User: A phenylalanine on a loop, right beside a pair of aspartates, marks this site on HxsD, a His-Xaa-Ser system protein from the DPANN group. The binder is a nanobody.

Target sequence: MCLENVNIDEKSKTMTVKLNPQLYSSSCVMRASYRFTDDFNVKVDGDPMSELEVRFSPKEEEDNPSEKDWRDLVDVFYNELIHTNVEEEQARRYADTRNALIGAAMKTIIEVPHKKKEKVAEK

Starting nanobody: DVQLVESGGGVVQPGGSLRLSCVASGYALELYDFGWYRQAPGKEREKVAHIDKDFDTDYADSAKGRFTISRDESKNTVYLQMNSLRPEDTAAYYCRADLDMVGKSYWGQGTLVTVSS

Co-folded model of the target and the binder:
Amino acid sequence: MCLENVNIDEKSKTMTVKLNPQLYSSSCVMRASYRFTDDFNVKVDGDPMSELEVRFSPKEEEDNPSEKDWRDLVDVFYNELIHTNVEEEQARRYADTRNALIGAAMKTIIEVPHKKKEKVAEK
Amino acid sequence: DVQLVESGGGVVQPGGSLRLSCVASGYALELYDFGWYRQAPGKEREKVAHIDKDFDTDYADSAKGRFTISRDESKNTVYLQMNSLRPEDTAAYYCRADLDMVGKSYWGQGTLVTVSS
Repeated sequence: MCLENVNIDEKSKTMTVKLNPQLYSSSCVMRASYRFTDDFNVKVDGDPMSELEVRFSPKEEEDNPSEKDWRDLVDVFYNELIHTNVEEEQARRYADTRNALIGAAMKTIIEVPHKKKEKVAEK
Repeated sequence: DVQLVESGGGVVQPGGSLRLSCVASGYALELYDFGWYRQAPGKEREKVAHIDKDFDTDYADSAKGRFTISRDESKNTVYLQMNSLRPEDTAAYYCRADLDMVGKSYWGQGTLVTVSS
């Protein structure tokens, strides 16, 4: 079976996924792909402006994944791409919020006058 | 890398029950098969129960009807429910994870089960 953007070649023992960089940034693709490098040889290639390609192959020559094995991996890889994309979006929003909070705190420090006796009298 | 941490072992009387847990950490854990193995002193390590990535289970004859393997993907945890325990079940119990498509296996550190009166 050959999905339009997925190529499984059992003879060469490779599975290749082509990805749209406007949906998944090169950073997202690299980070998601990295998570699989412990178990597979993973090669990321292509043009970050038009099309990215991720190719998986076994690290050991005696390993011979079936077509079902590759299809299961494709599904898991897409789930990881989505998860990574959400993480990147959340990290950007957190950084924006943190930078805004730092800016407000610096503005407050500049504008707050020195206060006497605030630490002393209460207890 | 996949890391496995077993827990739930202990000392129990014959006829008792224990539930072992194996917490897995790593990526793509849904591609893995999991199993429980045991090794009694002076004996070889033997398979007790196995659950594949499609949740199909398999048991050693010595465990059938008494032990149940299950997996909870939301917690990345594999369980072995052991009922009607016997002294011959005394062993170190190990969790194993297999990524069969590329021939990789990972072992936990083990948890001790002692069945004695």

How do they meet?

Expert: All structures and binding effects here are predictions, not measurements, and may be mistaken. Numbering runs sequentially along each chain, without an antibody scheme.

That phenylalanine is the target's Phe40, which the nanobody's CDR3 loop covers while also reaching Asp39. CDR1 lies against target helices at Arg35, Leu73 and Val76, and CDR2 faces the target's charged Lys68, Asp69 and Asp72.

User: What does valine in place of Met101, in the binder's CDR3, do?

Expert: Predicted affinity is far lower. Methionine lies against the target's Phe40, Pro65, Asp69 and Trp70, whereas the valine variant has no reliable placement. A short, branched side chain probably cannot span that surface. The starting design stays.

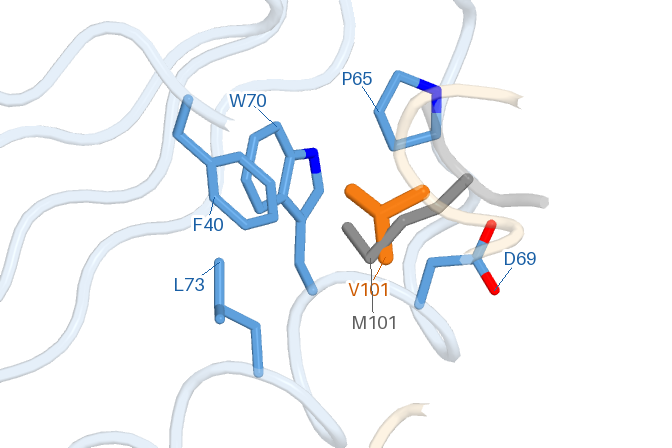
Valine in place of Met101 near target Phe40, Pro65, Asp69 and Trp70, with the old side chain gray, the new one orange and target residues blue. Here and below, any dashes link polar atoms that lie close in one sampled model; the discussion ignores those that don't recur across predictions.

User: How about tryptophan in place of Tyr27 in CDR1, with tyrosine in place of Lys104 in CDR3?

Expert: This pair also gives much lower predicted affinity. Tyr27 rests on the target's Arg35 and hydrogen-bonds to it, while Lys104 forms a salt bridge with target Asp39 and a hydrogen bond to the Asp38 backbone. The variant's position is uncertain. Either the bulkier ring or the lost positive charge could be responsible, and neither edit is kept.

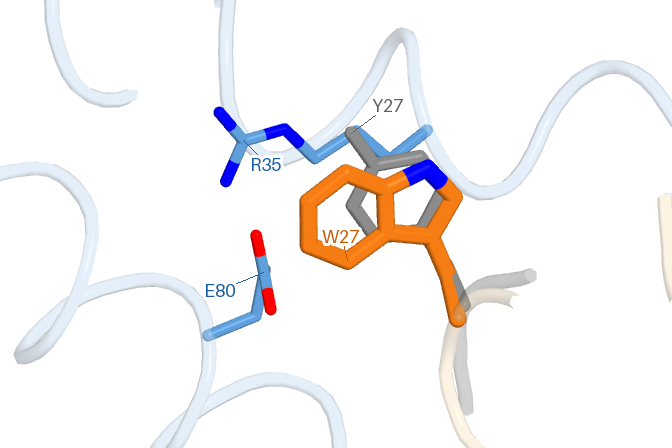
Tryptophan in place of Tyr27, beside target Arg35 and Glu80.

User: And phenylalanine in place of Tyr32 in CDR1, with arginine in place of Lys53 in CDR2?

Expert: Predicted affinity is higher, making this the best design so far. Arginine keeps lysine's salt bridges to the target's Asp69 and Asp72, and its broad charged tip may suit those carboxylates better. Phe32 gives up tyrosine's hydrogen bond to target Asp39 and has no lasting contact. The contacts alone don't explain the gain, and neither edit can take sole credit.

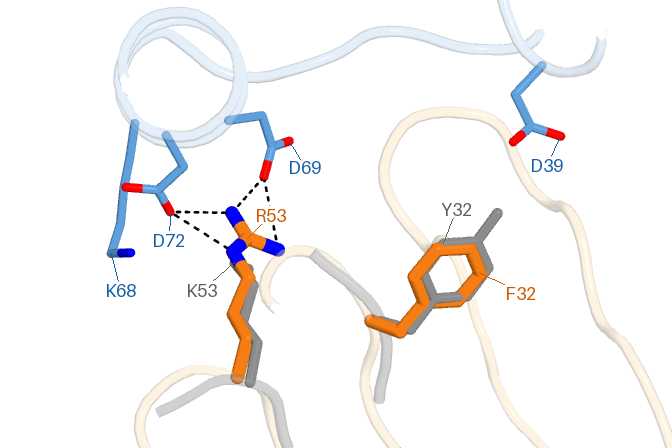
Arginine in place of Lys53 and phenylalanine in place of Tyr32, with target Asp39, Lys68, Asp69 and Asp72.

User: From there, what about phenylalanine in place of Tyr27 and leucine in place of Met101?

Expert: Together they lower predicted affinity and are set aside. Phe27 extends the ring's contact from the target's Arg35 to Phe36 and Glu80, and Leu101 meets target Phe40, Pro65 and Asp69 as methionine does. Elsewhere, the binder's Tyr106 loses its hydrogen bond to target Asp39. This trial cannot say which edit costs more.

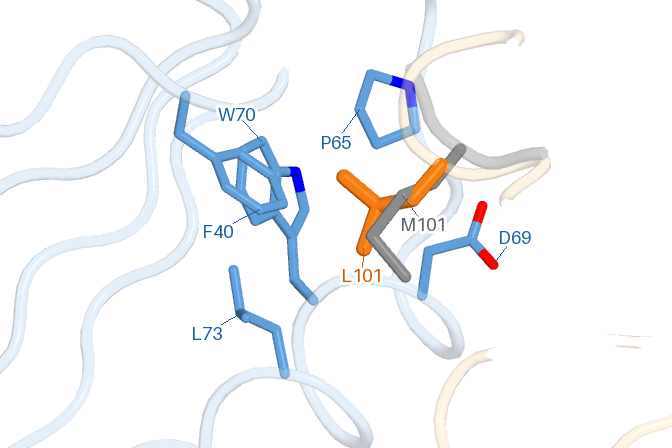
Leucine in place of Met101, near target Phe40, Pro65 and Asp69.

User: What happens in CDR1 with asparagine in place of Ala28 and histidine in place of Leu31?

Expert: Predicted affinity falls steeply, so neither is retained. Ala28 touches the target's Phe36, and Leu31 nestles against target Asp72, Leu73 and Val76. No dependable arrangement emerges for the variant. Both edits bring polar groups to a largely hydrophobic surface, which may be the trouble.

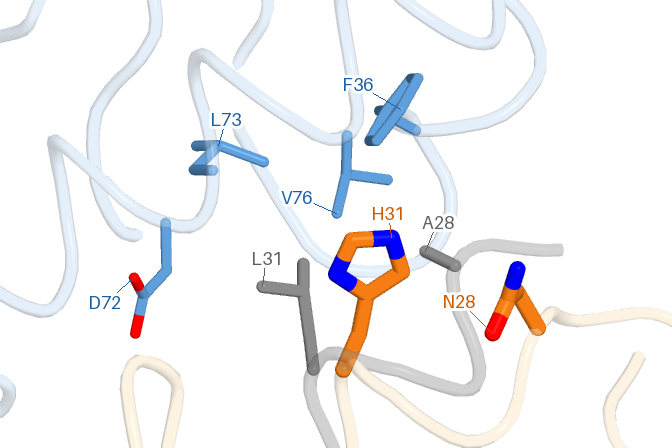
Histidine in place of Leu31 and asparagine in place of Ala28, overlaid on the earlier design's pose, with target Phe36, Asp72, Leu73 and Val76.

User: And asparagine in place of Tyr27, with phenylalanine in place of Leu31?

Expert: The result is far lower predicted affinity, and both are dropped. With the complex unsettled, there are no new contacts to trust. Asparagine removes the ring lying on the target's Arg35, and phenylalanine, though hydrophobic, may be too bulky for leucine's spot by target Leu73 and Val76.

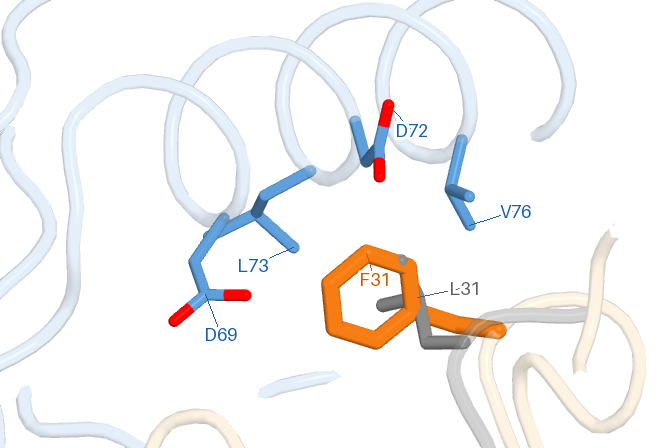
Phenylalanine in place of Leu31, near target Asp72, Leu73 and Val76.

User: How does aspartate in place of Tyr27 fare, with asparagine in place of Val102 in CDR3?

Expert: Predicted affinity is lower, leaving the best design so far unchanged. Asp27 still touches the target's Arg35, but forms no salt bridge despite the opposite charge. Asn102 trades valine's contact with target Phe40 for a hydrogen bond to the Asp39 backbone. That bond may not repay the nonpolar surface lost across these edits.

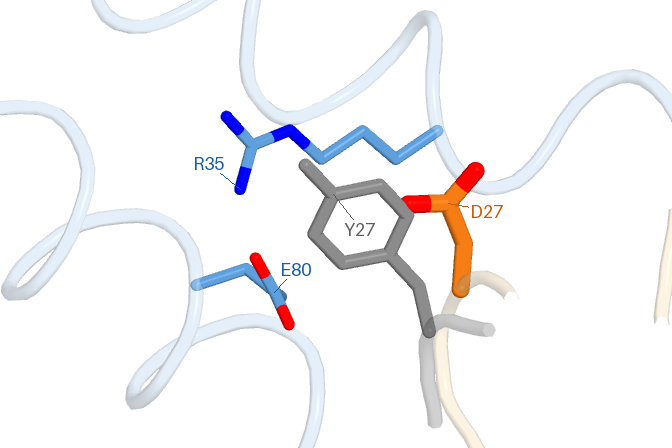
Aspartate in place of Tyr27, beside target Arg35 and Glu80.

User: What about asparagine in place of Asp100, in CDR3?

Expert: Predicted affinity is about the same, and Asp100 stays. Neither side chain holds a contact with the target, which may be why removing a negative charge matters little even near this acidic site.

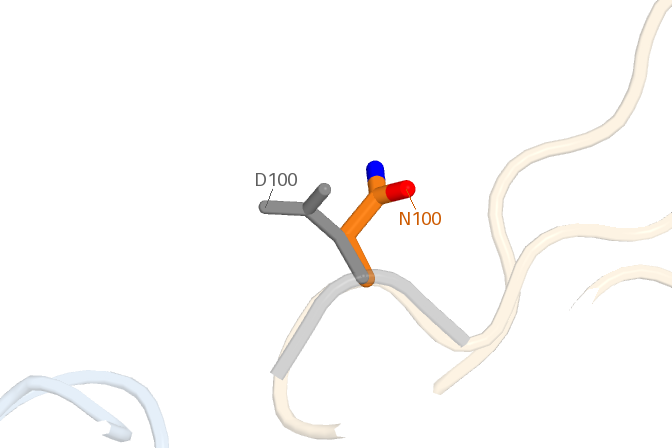
Asparagine in place of Asp100, with no target residue close enough to draw.

User: And glycine in place of Ala28?

Expert: It leaves predicted affinity essentially unchanged and is not adopted. Alanine's contact with the target's Phe36 goes, and glycine only grazes target Val76, while the binder's Met101 picks up target Trp70 and Leu73. Either the methyl group contributes little or those shifts compensate.

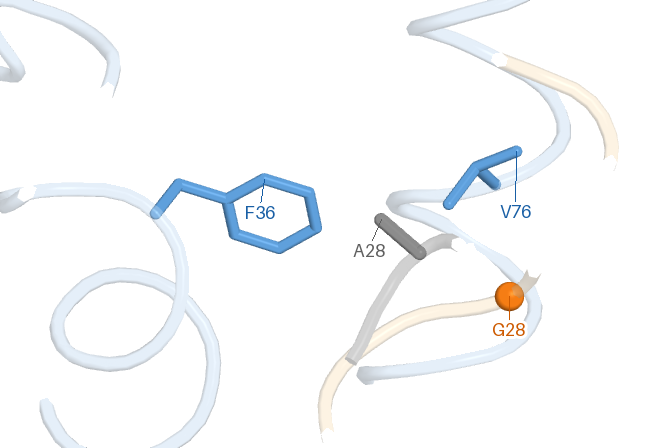
Glycine in place of Ala28, with target Phe36 and Val76.

User: In CDR2, what does phenylalanine in place of Asp54 do?

Expert: It lowers predicted affinity, so aspartate remains. Asp54 forms a salt bridge with the target's Lys68, although it also sits near the negative target Asp72. Phenylalanine merely leans on Lys68. The charge pair seems worth more than the ring contact and any relief from repulsion.

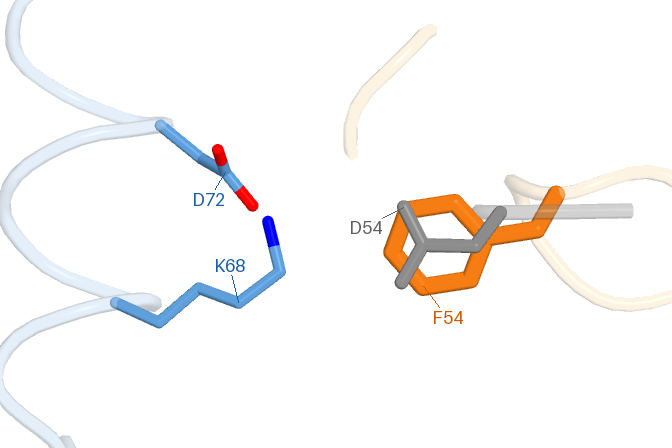
Phenylalanine in place of Asp54, near target Lys68 and Asp72.

User: What about asparagine in place of Arg53, with glutamate in place of Tyr106 in CDR3?

Expert: A large drop in predicted affinity follows, and neither is carried forward. Arginine's salt bridges to the target's Asp69 and Asp72 give way to a hydrogen bond with Asp72. Glu106 loses tyrosine's hydrogen bond to target Asp39 and finds no stable partner. Both edits make the binder more negative, plausibly a poor match for these aspartates.

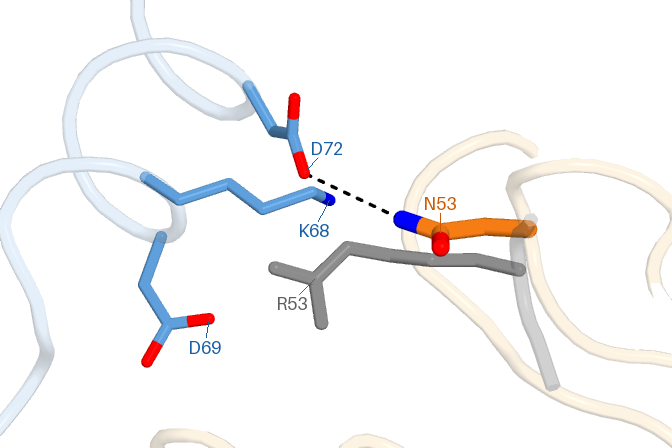
Asparagine in place of Arg53, with target Lys68, Asp69 and Asp72.

User: And asparagine in place of Arg53, with leucine in place of Met101?

Expert: Again predicted affinity is much lower, and the pair is discarded. The variant cannot be placed with confidence. Arg53 and Met101 both meet the target's Asp69, so removing the charge while reshaping the side chain against target Phe40 and Pro65 may loosen that whole region.

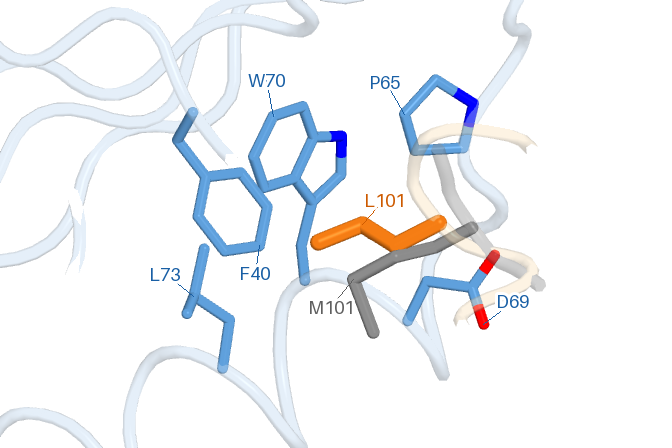
Leucine in place of Met101, among target Phe40, Pro65, Asp69 and Trp70.

User: What does phenylalanine in place of Tyr27 do alone?

Expert: Predicted affinity rises, and this becomes the best design so far. Where tyrosine rests only on the target's Arg35, phenylalanine also reaches target Phe36 and Glu80. Without the hydroxyl, the ring apparently settles better between the helices, even though the binder's Tyr106 loses its hydrogen bond to target Asp39. This also points to Leu101 as the cost when it accompanies Phe27.

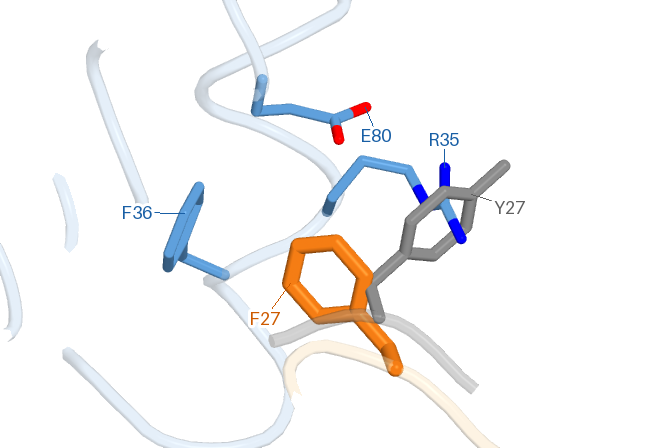
Phenylalanine in place of Tyr27, with target Arg35, Phe36 and Glu80.

User: Building on that, how about tyrosine in place of Phe32, with tyrosine in place of Leu99 in CDR3?

Expert: Predicted affinity is higher, and both edits enter the best design so far. Tyr32 restores the starting residue without regaining a persistent contact. Tyr99 lies against the target's Asp39 as leucine does, and the binder's Val102 now touches Asp39 too. The broader ring may help seat CDR3, but the edits' shares cannot be separated.

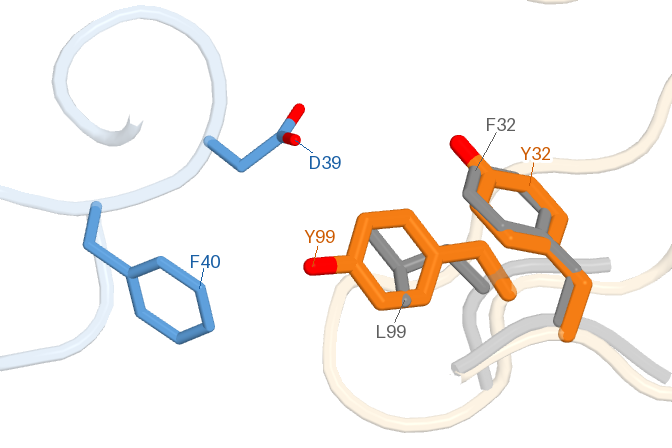
Tyrosine in place of both Leu99 and Phe32, near target Asp39 and Phe40.

User: What about histidine in place of Leu31, with arginine in place of Met101?

Expert: They leave predicted affinity far lower and are not kept. No trustworthy binding position remains. Arginine might seem suited to the target's Asp69, but it brings a charge to methionine's place against target Phe40 and Pro65. Histidine likewise adds polarity where leucine meets target Leu73 and Val76. Either could be disruptive.

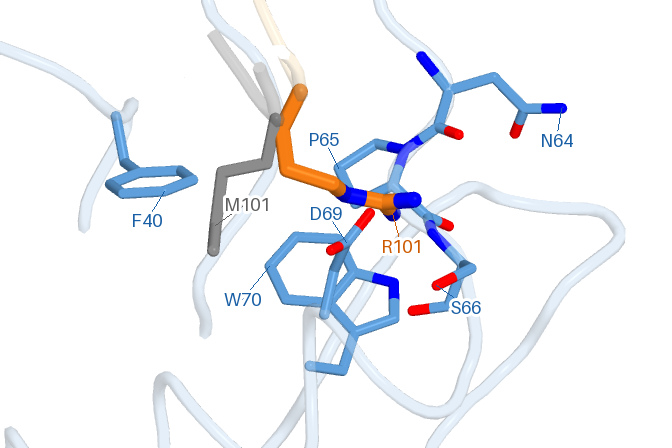
Arginine in place of Met101, overlaid on the earlier design's pose, near target Phe40, Pro65, Asp69 and Trp70.

User: And asparagine in place of Met101?

Expert: Predicted affinity drops sharply, so methionine stays. Asparagine still touches the target's Pro65 and Asp69 but no longer reaches Phe40. Taken with valine, leucine and arginine, this suggests a need for a long, unbranched, nonpolar side chain.

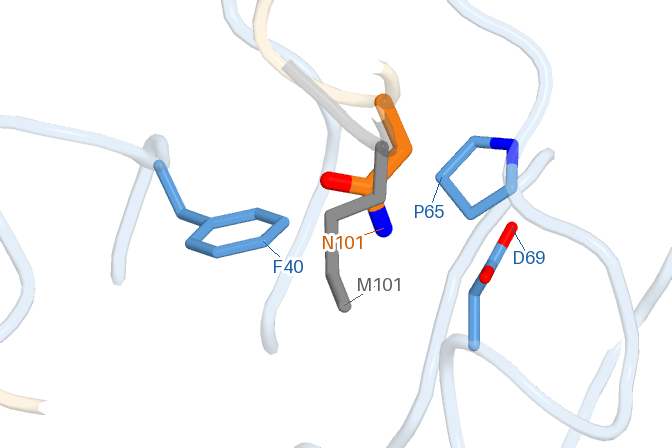
Asparagine in place of Met101, with target Phe40, Pro65 and Asp69.

User: Which design is best overall?

Expert: It has phenylalanine in place of Tyr27, arginine in place of Lys53 and tyrosine in place of Leu99, with Tyr32 back as it began. Its predicted affinity is far higher than the starting design's, and its interface is modelled with confidence.

Final nanobody: DVQLVESGGGVVQPGGSLRLSCVASGFALELYDFGWYRQAPGKEREKVAHIDRDFDTDYADSAKGRFTISRDESKNTVYLQMNSLRPEDTAAYYCRADYDMVGKSYWGQGTLVTVSS

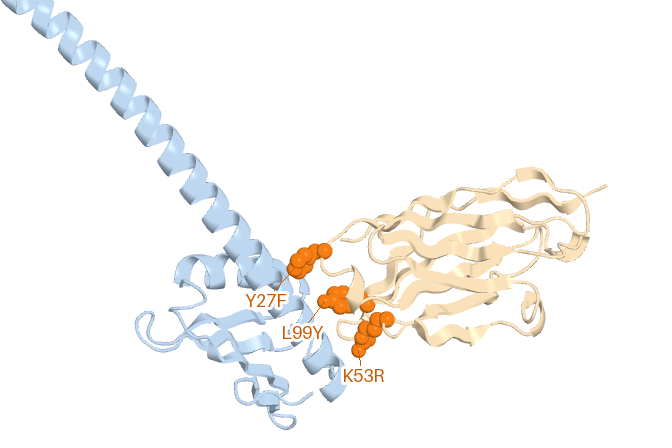
The whole final complex, with the target pale blue, the binder pale orange and the side chains that differ from the start as orange spheres.

User: So what does this target want from a binder?

Expert: The predictions favor fitted nonpolar side chains flanked by matched charges. On the binder, that means Met101 against the target's Phe40 and Pro65, and Phe27 across target Arg35, Phe36 and Glu80. Binder Asp54 pairs with target Lys68.

Other preferences are less certain because they rest on paired edits: binder Leu31 against target Leu73 and Val76, Arg53 facing target Asp69 and Asp72, Val102 on target Phe40, and Tyr99 and Lys104 at target Asp39. Binder positions 28 and 100 tolerate glycine and asparagine, respectively.

The predictions argue against shortening, branching or charging the binder's Met101, putting polar or bulkier residues at its position 31, replacing its ring at 27 with a small polar group, and giving up its CDR2 salt bridges.